# Reading a Helix Against a WYL Domain, One Mutation at a Time

## The surface under the binder

The surface to be covered belongs to a WYL domain-containing protein from Alphaproteobacteria. It is a mixed patch. Strands supply Tyr23, Leu26, Arg28, Gln44, Glu63, Arg65 and Cys66; loops add His24, Gly25, Ser55, Lys56, Gln71 and the run from Leu90 to Thr93; Ser89 sits at the end of a helix. Positive charge is prominent, in Arg28, Arg65 and Lys56, with Glu63 as a negative neighbour.

Target sequence: MPSVTFEAFRQAIVSKKQIVCTYHGLIREVCPHTLGYNQAGGEQALVFQFAGQSSKGLPPGGEWRCLDLSQVNSVSARDGQWHTAPNHSLPQTCVARVTAEVSH

The binder is a small helical protein of 88 residues, and its second helix does most of the touching. Acidic residues line much of that helix, among them Asp24, Asp30, Asp31, Asp33 and Asp34, with nonpolar side chains between them.

Starting binder sequence: SREAYLRELERVIAHAYTLPGHIDLKNKIDDADDLAVMYRRAGEGEKERVLDAIDPVVDRAQEIARRQVDDPELQRLFEAAQRAMARR

A model of the two together, with the target as the first chain:
Amino acid sequence: MPSVTFEAFRQAIVSKKQIVCTYHGLIREVCPHTLGYNQAGGEQALVFQFAGQSSKGLPPGGEWRCLDLSQVNSVSARDGQWHTAPNHSLPQTCVARVTAEVSH
Amino acid sequence: SREAYLRELERVIAHAYTLPGHIDLKNKIDDADDLAVMYRRAGEGEKERVLDAIDPVVDRAQEIARRQVDDPELQRLFEAAQRAMARR
């Protein structure tokens, strides 16, 4: 049975909303792009972090992150500009079994 | 010790960031970096819980590196971190 966090990310993908959350103790502002499960069966999301905090500093424009949803807290969805980058289509293995993906 | 493990992990992280073009590795190294910073900032009562979160991230990062990254120095650094983890 999917977690509350997983369902919140699914809804944000369907509605193309931004997510504000805490991940590893830092507040993140992200646009979720892909949602599903990793090879171990854990809930994962590929997101584009465009603002908020990063341990090493956020590059200009943002960066791609793969989030272990079990480590995500304080999720809220909001309207806002959609942020993305061209390289999200590169082969990545963090979401092995995709259940939702943002549409254009 | 926990501190020895953290130092070895930080060496893995620093070296991994010098290796461009390995997006799967970078994804897990970003998580390891988050958790290493979290460990350094955590109170003593929370440090063991942070280490419990670090262990599977390091294991996964090493697996990715073994399969996708041809860098002997990274291999040696992961091995040192795993030995320090086993001794903590």

Every pose and every verdict below is a structure prediction model's opinion of the interface; none was measured at the bench. At each step, mutations are made to the template, the best design so far, and the result is compared with it.

## Asp31Ser/Val37His

Q: Both positions lie on the binder's helix 2. Could you say whether, after Asp31Ser/Val37His, the binder is predicted to attach to the target better than before?

A: No, it is predicted to attach far less well, and the template stays as it was. In the template, Asp31 hydrogen-bonds to target Tyr23, touches His24 and forms a salt bridge with Arg65, while Val37 rests against Ser55. With the mutations, the model no longer places either residue with confidence, so no new contacts can be read. A likely factor is that serine has no charge to offer Arg65, but the two mutations arrive together and their shares cannot be separated.

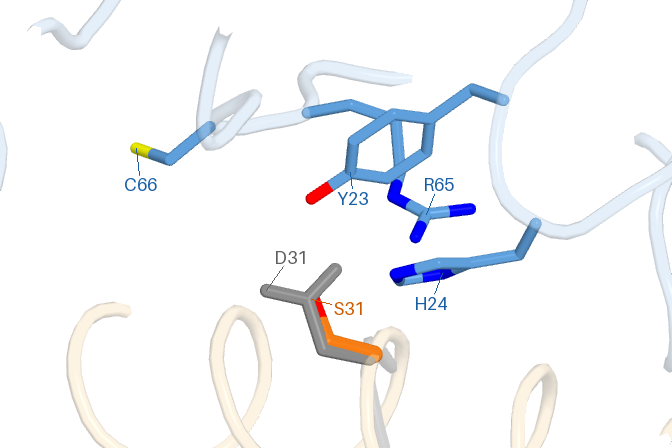
Asp31Ser, laid onto the earlier design's pose, with target residues Tyr23, His24, Arg65 and Cys66; the old side chain is gray, the new one orange and the target blue. Each close-up shows one of several predicted models, with close polar atoms joined by dashes; some don't hold up in repeat predictions, and the text doesn't count them.

## Ile23Glu

Q: Residue 23 is near the start of helix 2. Tell me whether Ile23Glu affects how the binder is predicted to bind the target.

A: It doesn't appear to; the prediction is about level, and the template is kept. Ile23 touches target Gln92, whereas Glu23 touches Ser89 instead. Nearby, Asp24 picks up Pro91, Asn27 hydrogen-bonds to the backbone of Trp64, and Asp30 reaches Lys56. Perhaps one modest contact has simply been exchanged for another, with the polar glutamate tolerated beside a polar serine.

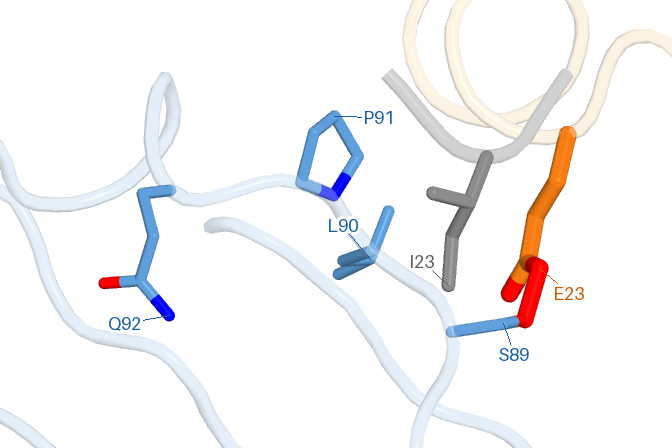
Ile23Glu with target residues Ser89, Leu90, Pro91 and Gln92.

## Asp30Leu

Q: Now the middle of helix 2. Does Asp30Leu strengthen or weaken the predicted complex with the target?

A: It weakens it greatly, by prediction, so the template does not change. Asp30 forms a salt bridge with target Arg65, though it also sits close to Glu63, which carries the same charge. Leu30 still lies against Arg65 but cannot pair with it, and Ile23 loses its contact with Gln92. Removing the awkward neighbour of Glu63 does not rescue the design. The probable cost is the lost charge opposite arginine.

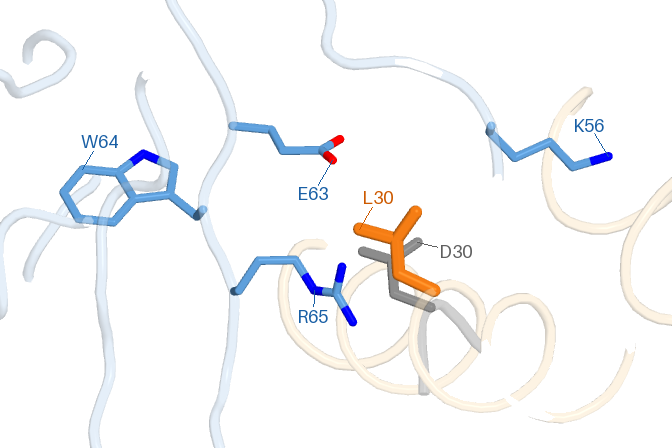
Asp30Leu with target residues Lys56, Glu63, Trp64 and Arg65.

## Asp31Gln/Met38Asp

Q: Could you say whether the binder is expected to hold the target better after Asp31Gln/Met38Asp, a pair of mutations on helix 2?

A: No, it is expected to hold far less well, and the template stands. Before the change, Asp31 serves Tyr23, His24 and Arg65 as already described, and Met38 lies against His24. Afterwards neither new residue has a position the model trusts. Glutamine is polar but uncharged, so it cannot replace the salt bridge to Arg65, which may matter here. Met38Asp could share the blame, and this step does not say how much.

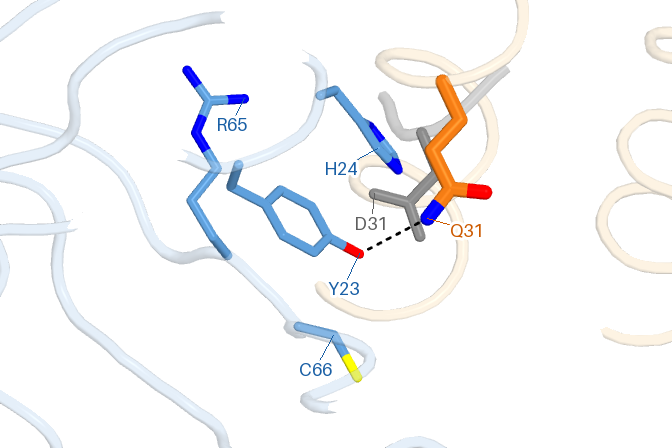
Asp31Gln with target residues Tyr23, His24, Arg65 and Cys66.

## Asp33His

Q: A single mutation on helix 2, facing a target loop. Tell me whether Asp33His affects the predicted binding.

A: It seems to: predicted binding improves by a large margin, and this design becomes the new template. Asp33 makes a hydrogen bond to target Ser55. His33 keeps that bond and also lies against Ser55 and Lys56. Around it, Ile23 moves from Gln92 to Pro91 and Asp30 gains contact with Lys56, while Asp24 gives up a hydrogen bond to the backbone of Thr93. A fair inference is that the larger histidine covers more of the loop while remaining polar enough for Ser55.

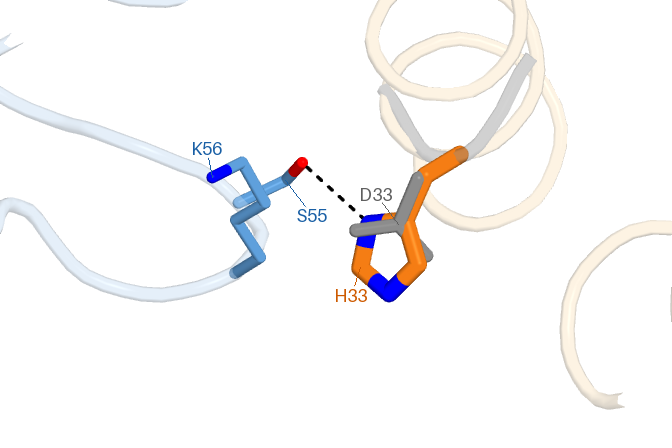
Asp33His with target residues Ser55 and Lys56.

## His22Asn/Ile23Pro

Q: Residue 22 is in the loop just before helix 2, and residue 23 begins the helix. Does His22Asn/Ile23Pro strengthen or weaken the predicted complex?

A: It does neither; the two designs are predicted to be about equal, and the Asp33His template carries on. Residue 22 has no steady contact with the target before or after. At 23, isoleucine touches Pro91 and proline touches Leu90, one nonpolar contact for another. Lys26 gains a salt bridge with Glu63 but also comes close to Lys56, a like charge, and Asp30 now touches Arg65. Why these apparent gains bring no improvement is not something the contacts explain.

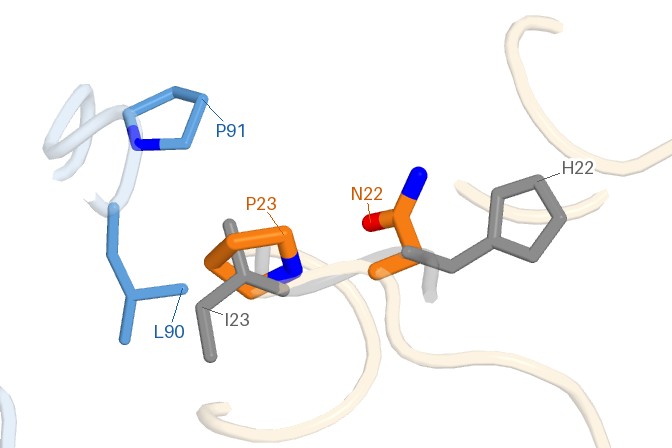
Ile23Pro and His22Asn with target residues Leu90 and Pro91.

## Asn27Ser/Met38Arg

Q: These two residues sit well apart on helix 2. Could you say whether Asn27Ser/Met38Arg is predicted to make the binder attach better?

A: No, it is predicted to attach less well, and the template is retained. Asn27 rests on target Cys66, while Ser27 turns up against Pro91. Met38 lies on His24, but Arg38 only grazes His24 and Gly25. Asp34 also loses its hydrogen bond and contact with His24, though it gains Leu26; Ile23 finds Ser89, and Asp24 bonds to the backbone of Thr93. The weakened hold on His24 may be the cost, yet the pairing leaves each mutation's part open.

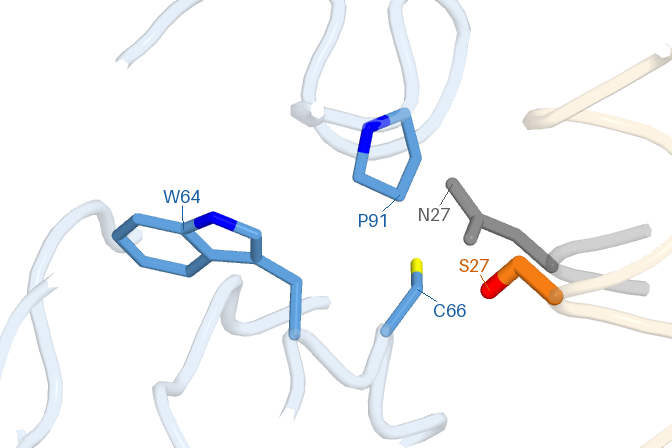
Asn27Ser with target residues Trp64, Cys66 and Pro91.

## Gln75Asn

Q: This one is on helix 4. Tell me whether Gln75Asn affects how the binder is predicted to bind.

A: It doesn't appear to; the prediction hardly moves, and neither does the template. Residue 75 has no steady contact with the target in either form. Small differences show up elsewhere: Lys26 comes near Lys56, Asn27 hydrogen-bonds to Gln92, and Ile23 loses Pro91. The simplest reading is that a mild change away from the interface has little to act on.

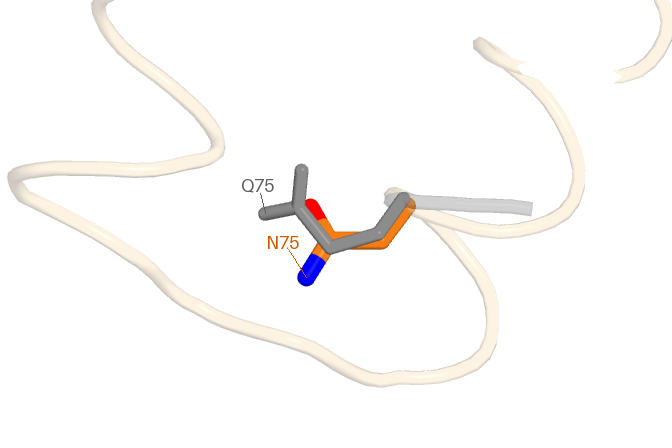
Gln75Asn, with no target residue close enough to be drawn.

## Asp24Thr/Asp31Ser

Q: Two acidic residues of helix 2 are replaced at once. Does Asp24Thr/Asp31Ser strengthen or weaken the predicted complex?

A: It weakens it severely, by prediction, and the template remains in place. Asp24 hydrogen-bonds to target Thr93 and lies against it; Thr24 only skims it. Ser31 likewise has just a faint touch on Tyr23 and His24, without the salt bridge to Arg65. New salt bridges do appear, from Lys26 to Glu63 and from Asp30 to Arg65, but Asp34 loses its own to Arg65, Ile23 loses Pro91 and Val37 loses Ser55. The loss of two negative charges is a plausible cause, though the step cannot divide it between them.

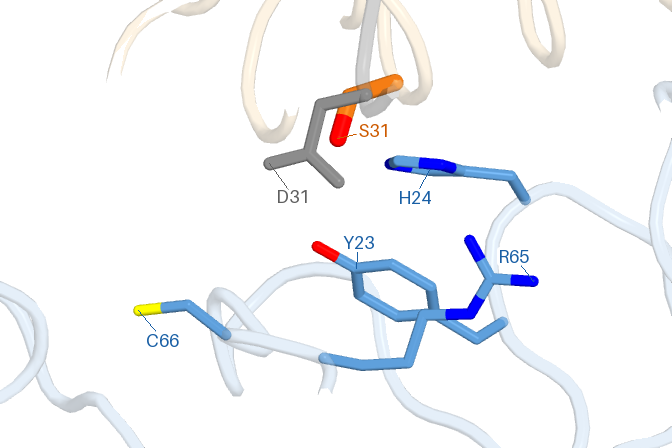
Asp31Ser with target residues Tyr23, His24, Arg65 and Cys66.

## Ile23Asp/Asn27Ile

Q: The early part of helix 2 again. Could you say whether Ile23Asp/Asn27Ile is expected to improve attachment?

A: No, attachment is expected to be far poorer, so the template holds. Ile23 touches target Pro91, but Asp23 barely reaches Ser89. Ile27 keeps Cys66 and adds Arg65, so that position loses no contact. Farther along, His33 loses its hydrogen bond to Ser55 and Asp34 loses the one to His24. Swapping a nonpolar side chain for a small charged one beside Pro91 may hurt, but glutamate at 23 made little difference in the starting design, so the cause stays uncertain.

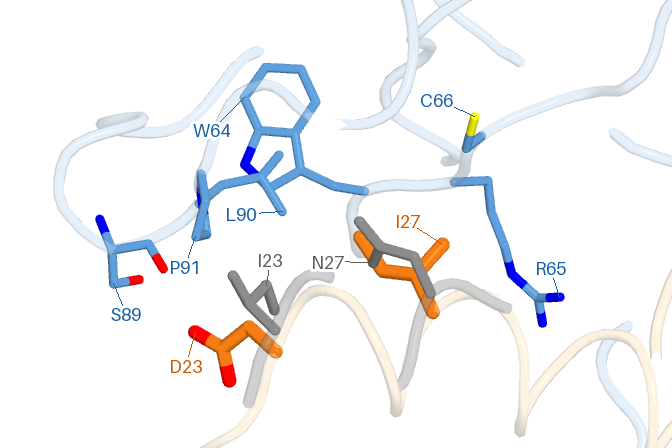
Asn27Ile and Ile23Asp with target residues Trp64, Arg65, Cys66, Ser89, Leu90 and Pro91.

## Ile23Pro/Asn27Ser

Q: Two mutations seen before with other partners now come together. Tell me whether Ile23Pro/Asn27Ser affects predicted binding.

A: It seems to: predicted binding improves, and the pair joins Asp33His in the new template. Ile23 on Pro91 becomes Pro23 on Leu90, and Asn27 on Cys66 becomes Ser27 on Pro91. Lys26 gains a salt bridge with Glu63, although Lys56 is close by with the same charge. Proline and leucine are both nonpolar, which may suit the new contact. Neither mutation has been tried alone, so the credit belongs to the pair.

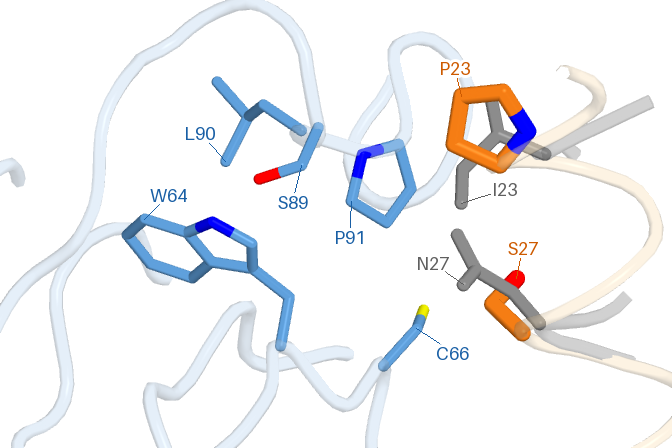
Ile23Pro and Asn27Ser with target residues Trp64, Cys66, Ser89, Leu90 and Pro91.

## Asp31Glu

Q: Here the charge is kept and the side chain grows slightly. Does Asp31Glu strengthen or weaken the predicted complex?

A: It weakens it, and by a wide margin in the prediction; the template is unchanged. Asp31 is still bonded to target Tyr23, touching His24 and paired with Arg65. Glu31 cannot be placed with confidence. Since glutamate has the same charge and differs by one extra carbon, the inference is that this pocket of contacts depends on length as well as charge.

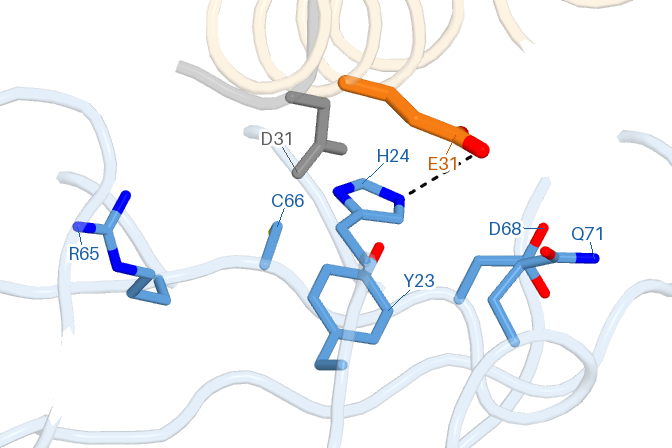
Asp31Glu with target residues Tyr23, His24, Arg65, Cys66, Asp68 and Gln71.

## His33Tyr/Leu35Gln

Q: Both lie on helix 2. Could you say whether His33Tyr/Leu35Gln is predicted to make the binder attach better?

A: No, the prediction is much worse, and the template survives. Tyr33 still lies against target Ser55 and Lys56 but lacks histidine's hydrogen bond to Ser55. Gln35 stays on His24, as Leu35 does. Lys26 loses its salt bridge with Glu63 and its closeness to Lys56. The missing bond at 33 may contribute, suggesting that an aromatic ring alone is not enough there, but Leu35Gln is a possible culprit too.

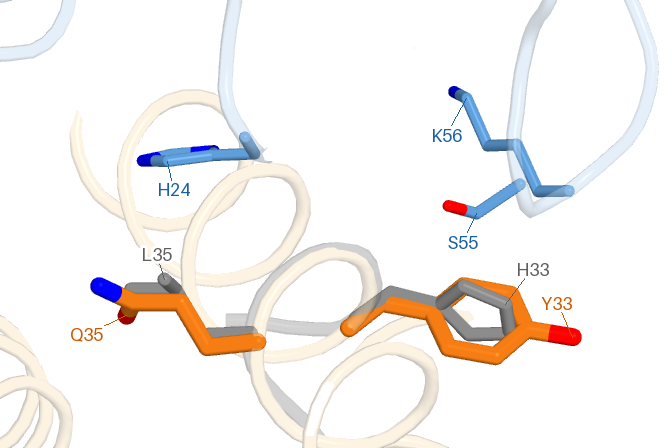
His33Tyr and Leu35Gln with target residues His24, Ser55 and Lys56.

## Tyr17Arg/Pro23Glu

Q: One mutation is on helix 1, the other at the start of helix 2. Tell me whether Tyr17Arg/Pro23Glu affects predicted binding.

A: It seems to: predicted binding weakens drastically, and the template stays. Tyr17 lies on target Lys56, and Arg17 remains there, now positive against positive. Glu23 has only a slight touch on Leu90, where Pro23 had a firmer one. Ser27 and Lys28 gain hydrogen bonds to the backbone of Cys66, and Asp34 gains Leu26, but Asp24 loses contact with Thr93 and Lys26 loses its salt bridge with Glu63. Repulsion at Lys56 is one plausible reason; the two mutations remain entangled.

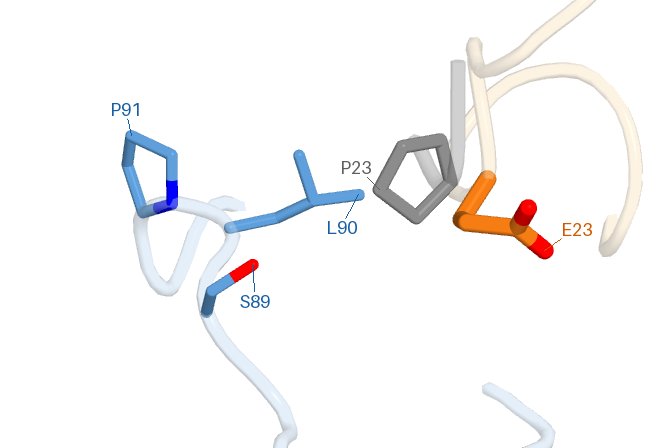
Pro23Glu with target residues Ser89, Leu90 and Pro91.

## Asp24Leu

Q: This mutation stands alone, near the start of helix 2. Does Asp24Leu strengthen or weaken the predicted complex?

A: It weakens it, by prediction, and the template is kept. Asp24 touches target Pro91, Gln92 and Thr93, with hydrogen bonds to the backbone of Gln92 and Thr93 and to Thr93 itself. Leu24 lies on Leu90 and Thr93 and has none of those bonds. Ser27 gains one to the backbone of Cys66 but leaves Pro91. Leucine's side chain cannot hydrogen-bond, which probably accounts for much of the loss.

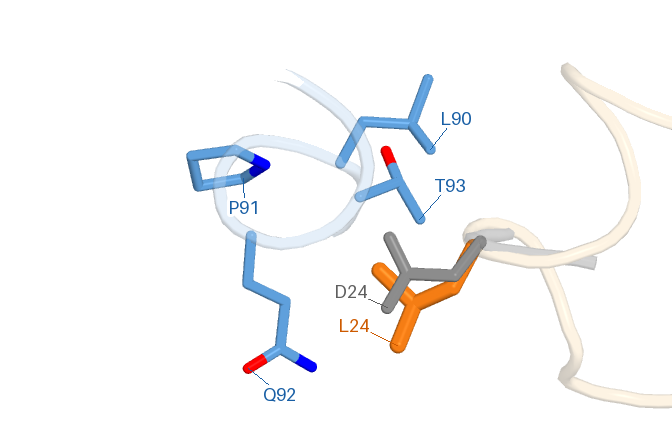
Asp24Leu with target residues Leu90, Pro91, Gln92 and Thr93.

## Asp34Ile/Leu35Gln

Q: Two neighbours on helix 2 change together. Could you say whether Asp34Ile/Leu35Gln is expected to help the binder hold on?

A: No, it is expected to hold far less well, and the template is not replaced. Asp34 hydrogen-bonds to target His24 and Ser55 and forms salt bridges with Arg28 and Arg65; Leu35 lies on His24. Neither replacement has a trustworthy position. Isoleucine has no charge for the two arginines, a likely reason, though Leu35Gln may add to the damage.

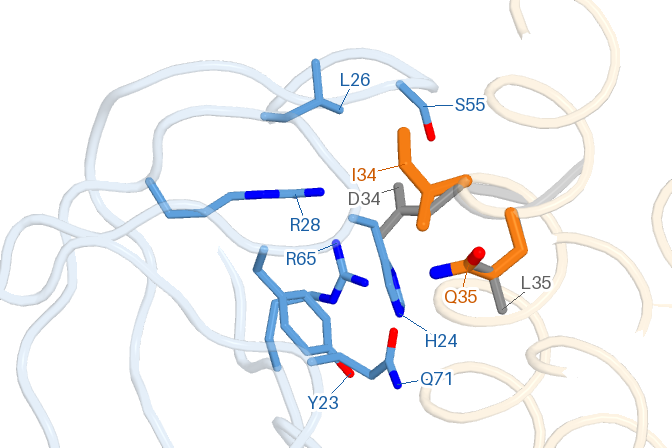
Asp34Ile and Leu35Gln, laid onto the earlier design's pose, with target residues Tyr23, His24, Leu26, Arg28, Ser55, Arg65 and Gln71.

## The design that remains

The best design carries Ile23Pro, Asn27Ser and Asp33His, and is predicted to be far better than the starting binder.

Final binder sequence: SREAYLRELERVIAHAYTLPGHPDLKSKIDDAHDLAVMYRRAGEGEKERVLDAIDPVVDRAQEIARRQVDDPELQRLFEAAQRAMARR

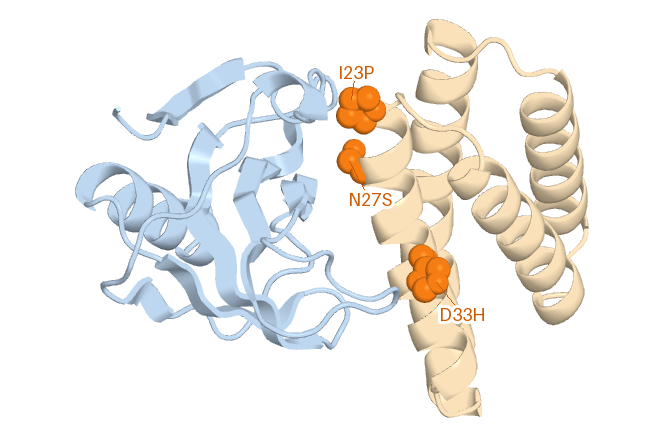
The whole final complex, target pale blue and binder pale orange, with the side chains that differ from the start as orange spheres.

## What this target wants from a binder

The predictions favor a helix that sets short acidic side chains against the target's positive patch. Position 31 is the clearest case: serine, glutamine and glutamate all fare far worse, and glutamate does so alone, so aspartate's charge and length both seem to count. Asp30 near Arg65 and Lys56 should also stay acidic, since leucine alone is costly. Asp34, facing Arg28 and Arg65, looks equally important, but was tested only alongside Leu35Gln. At 24, a side chain that can hydrogen-bond to the loop at Gln92 and Thr93 is favored over leucine.

Position 33 favors histidine, which combines size with a hydrogen bond to Ser55. Near Leu90 and Pro91, the pair Pro23 and Ser27 is favored, though only as a pair. Nonpolar residues at 35 and 38, against His24, are the safer choice, and so is keeping Tyr17 rather than adding positive charge beside Lys56; the evidence for all three comes from combined mutations. What to avoid, then, is removing negative charge opposite the arginines, or assuming that a similar side chain will fill the same role.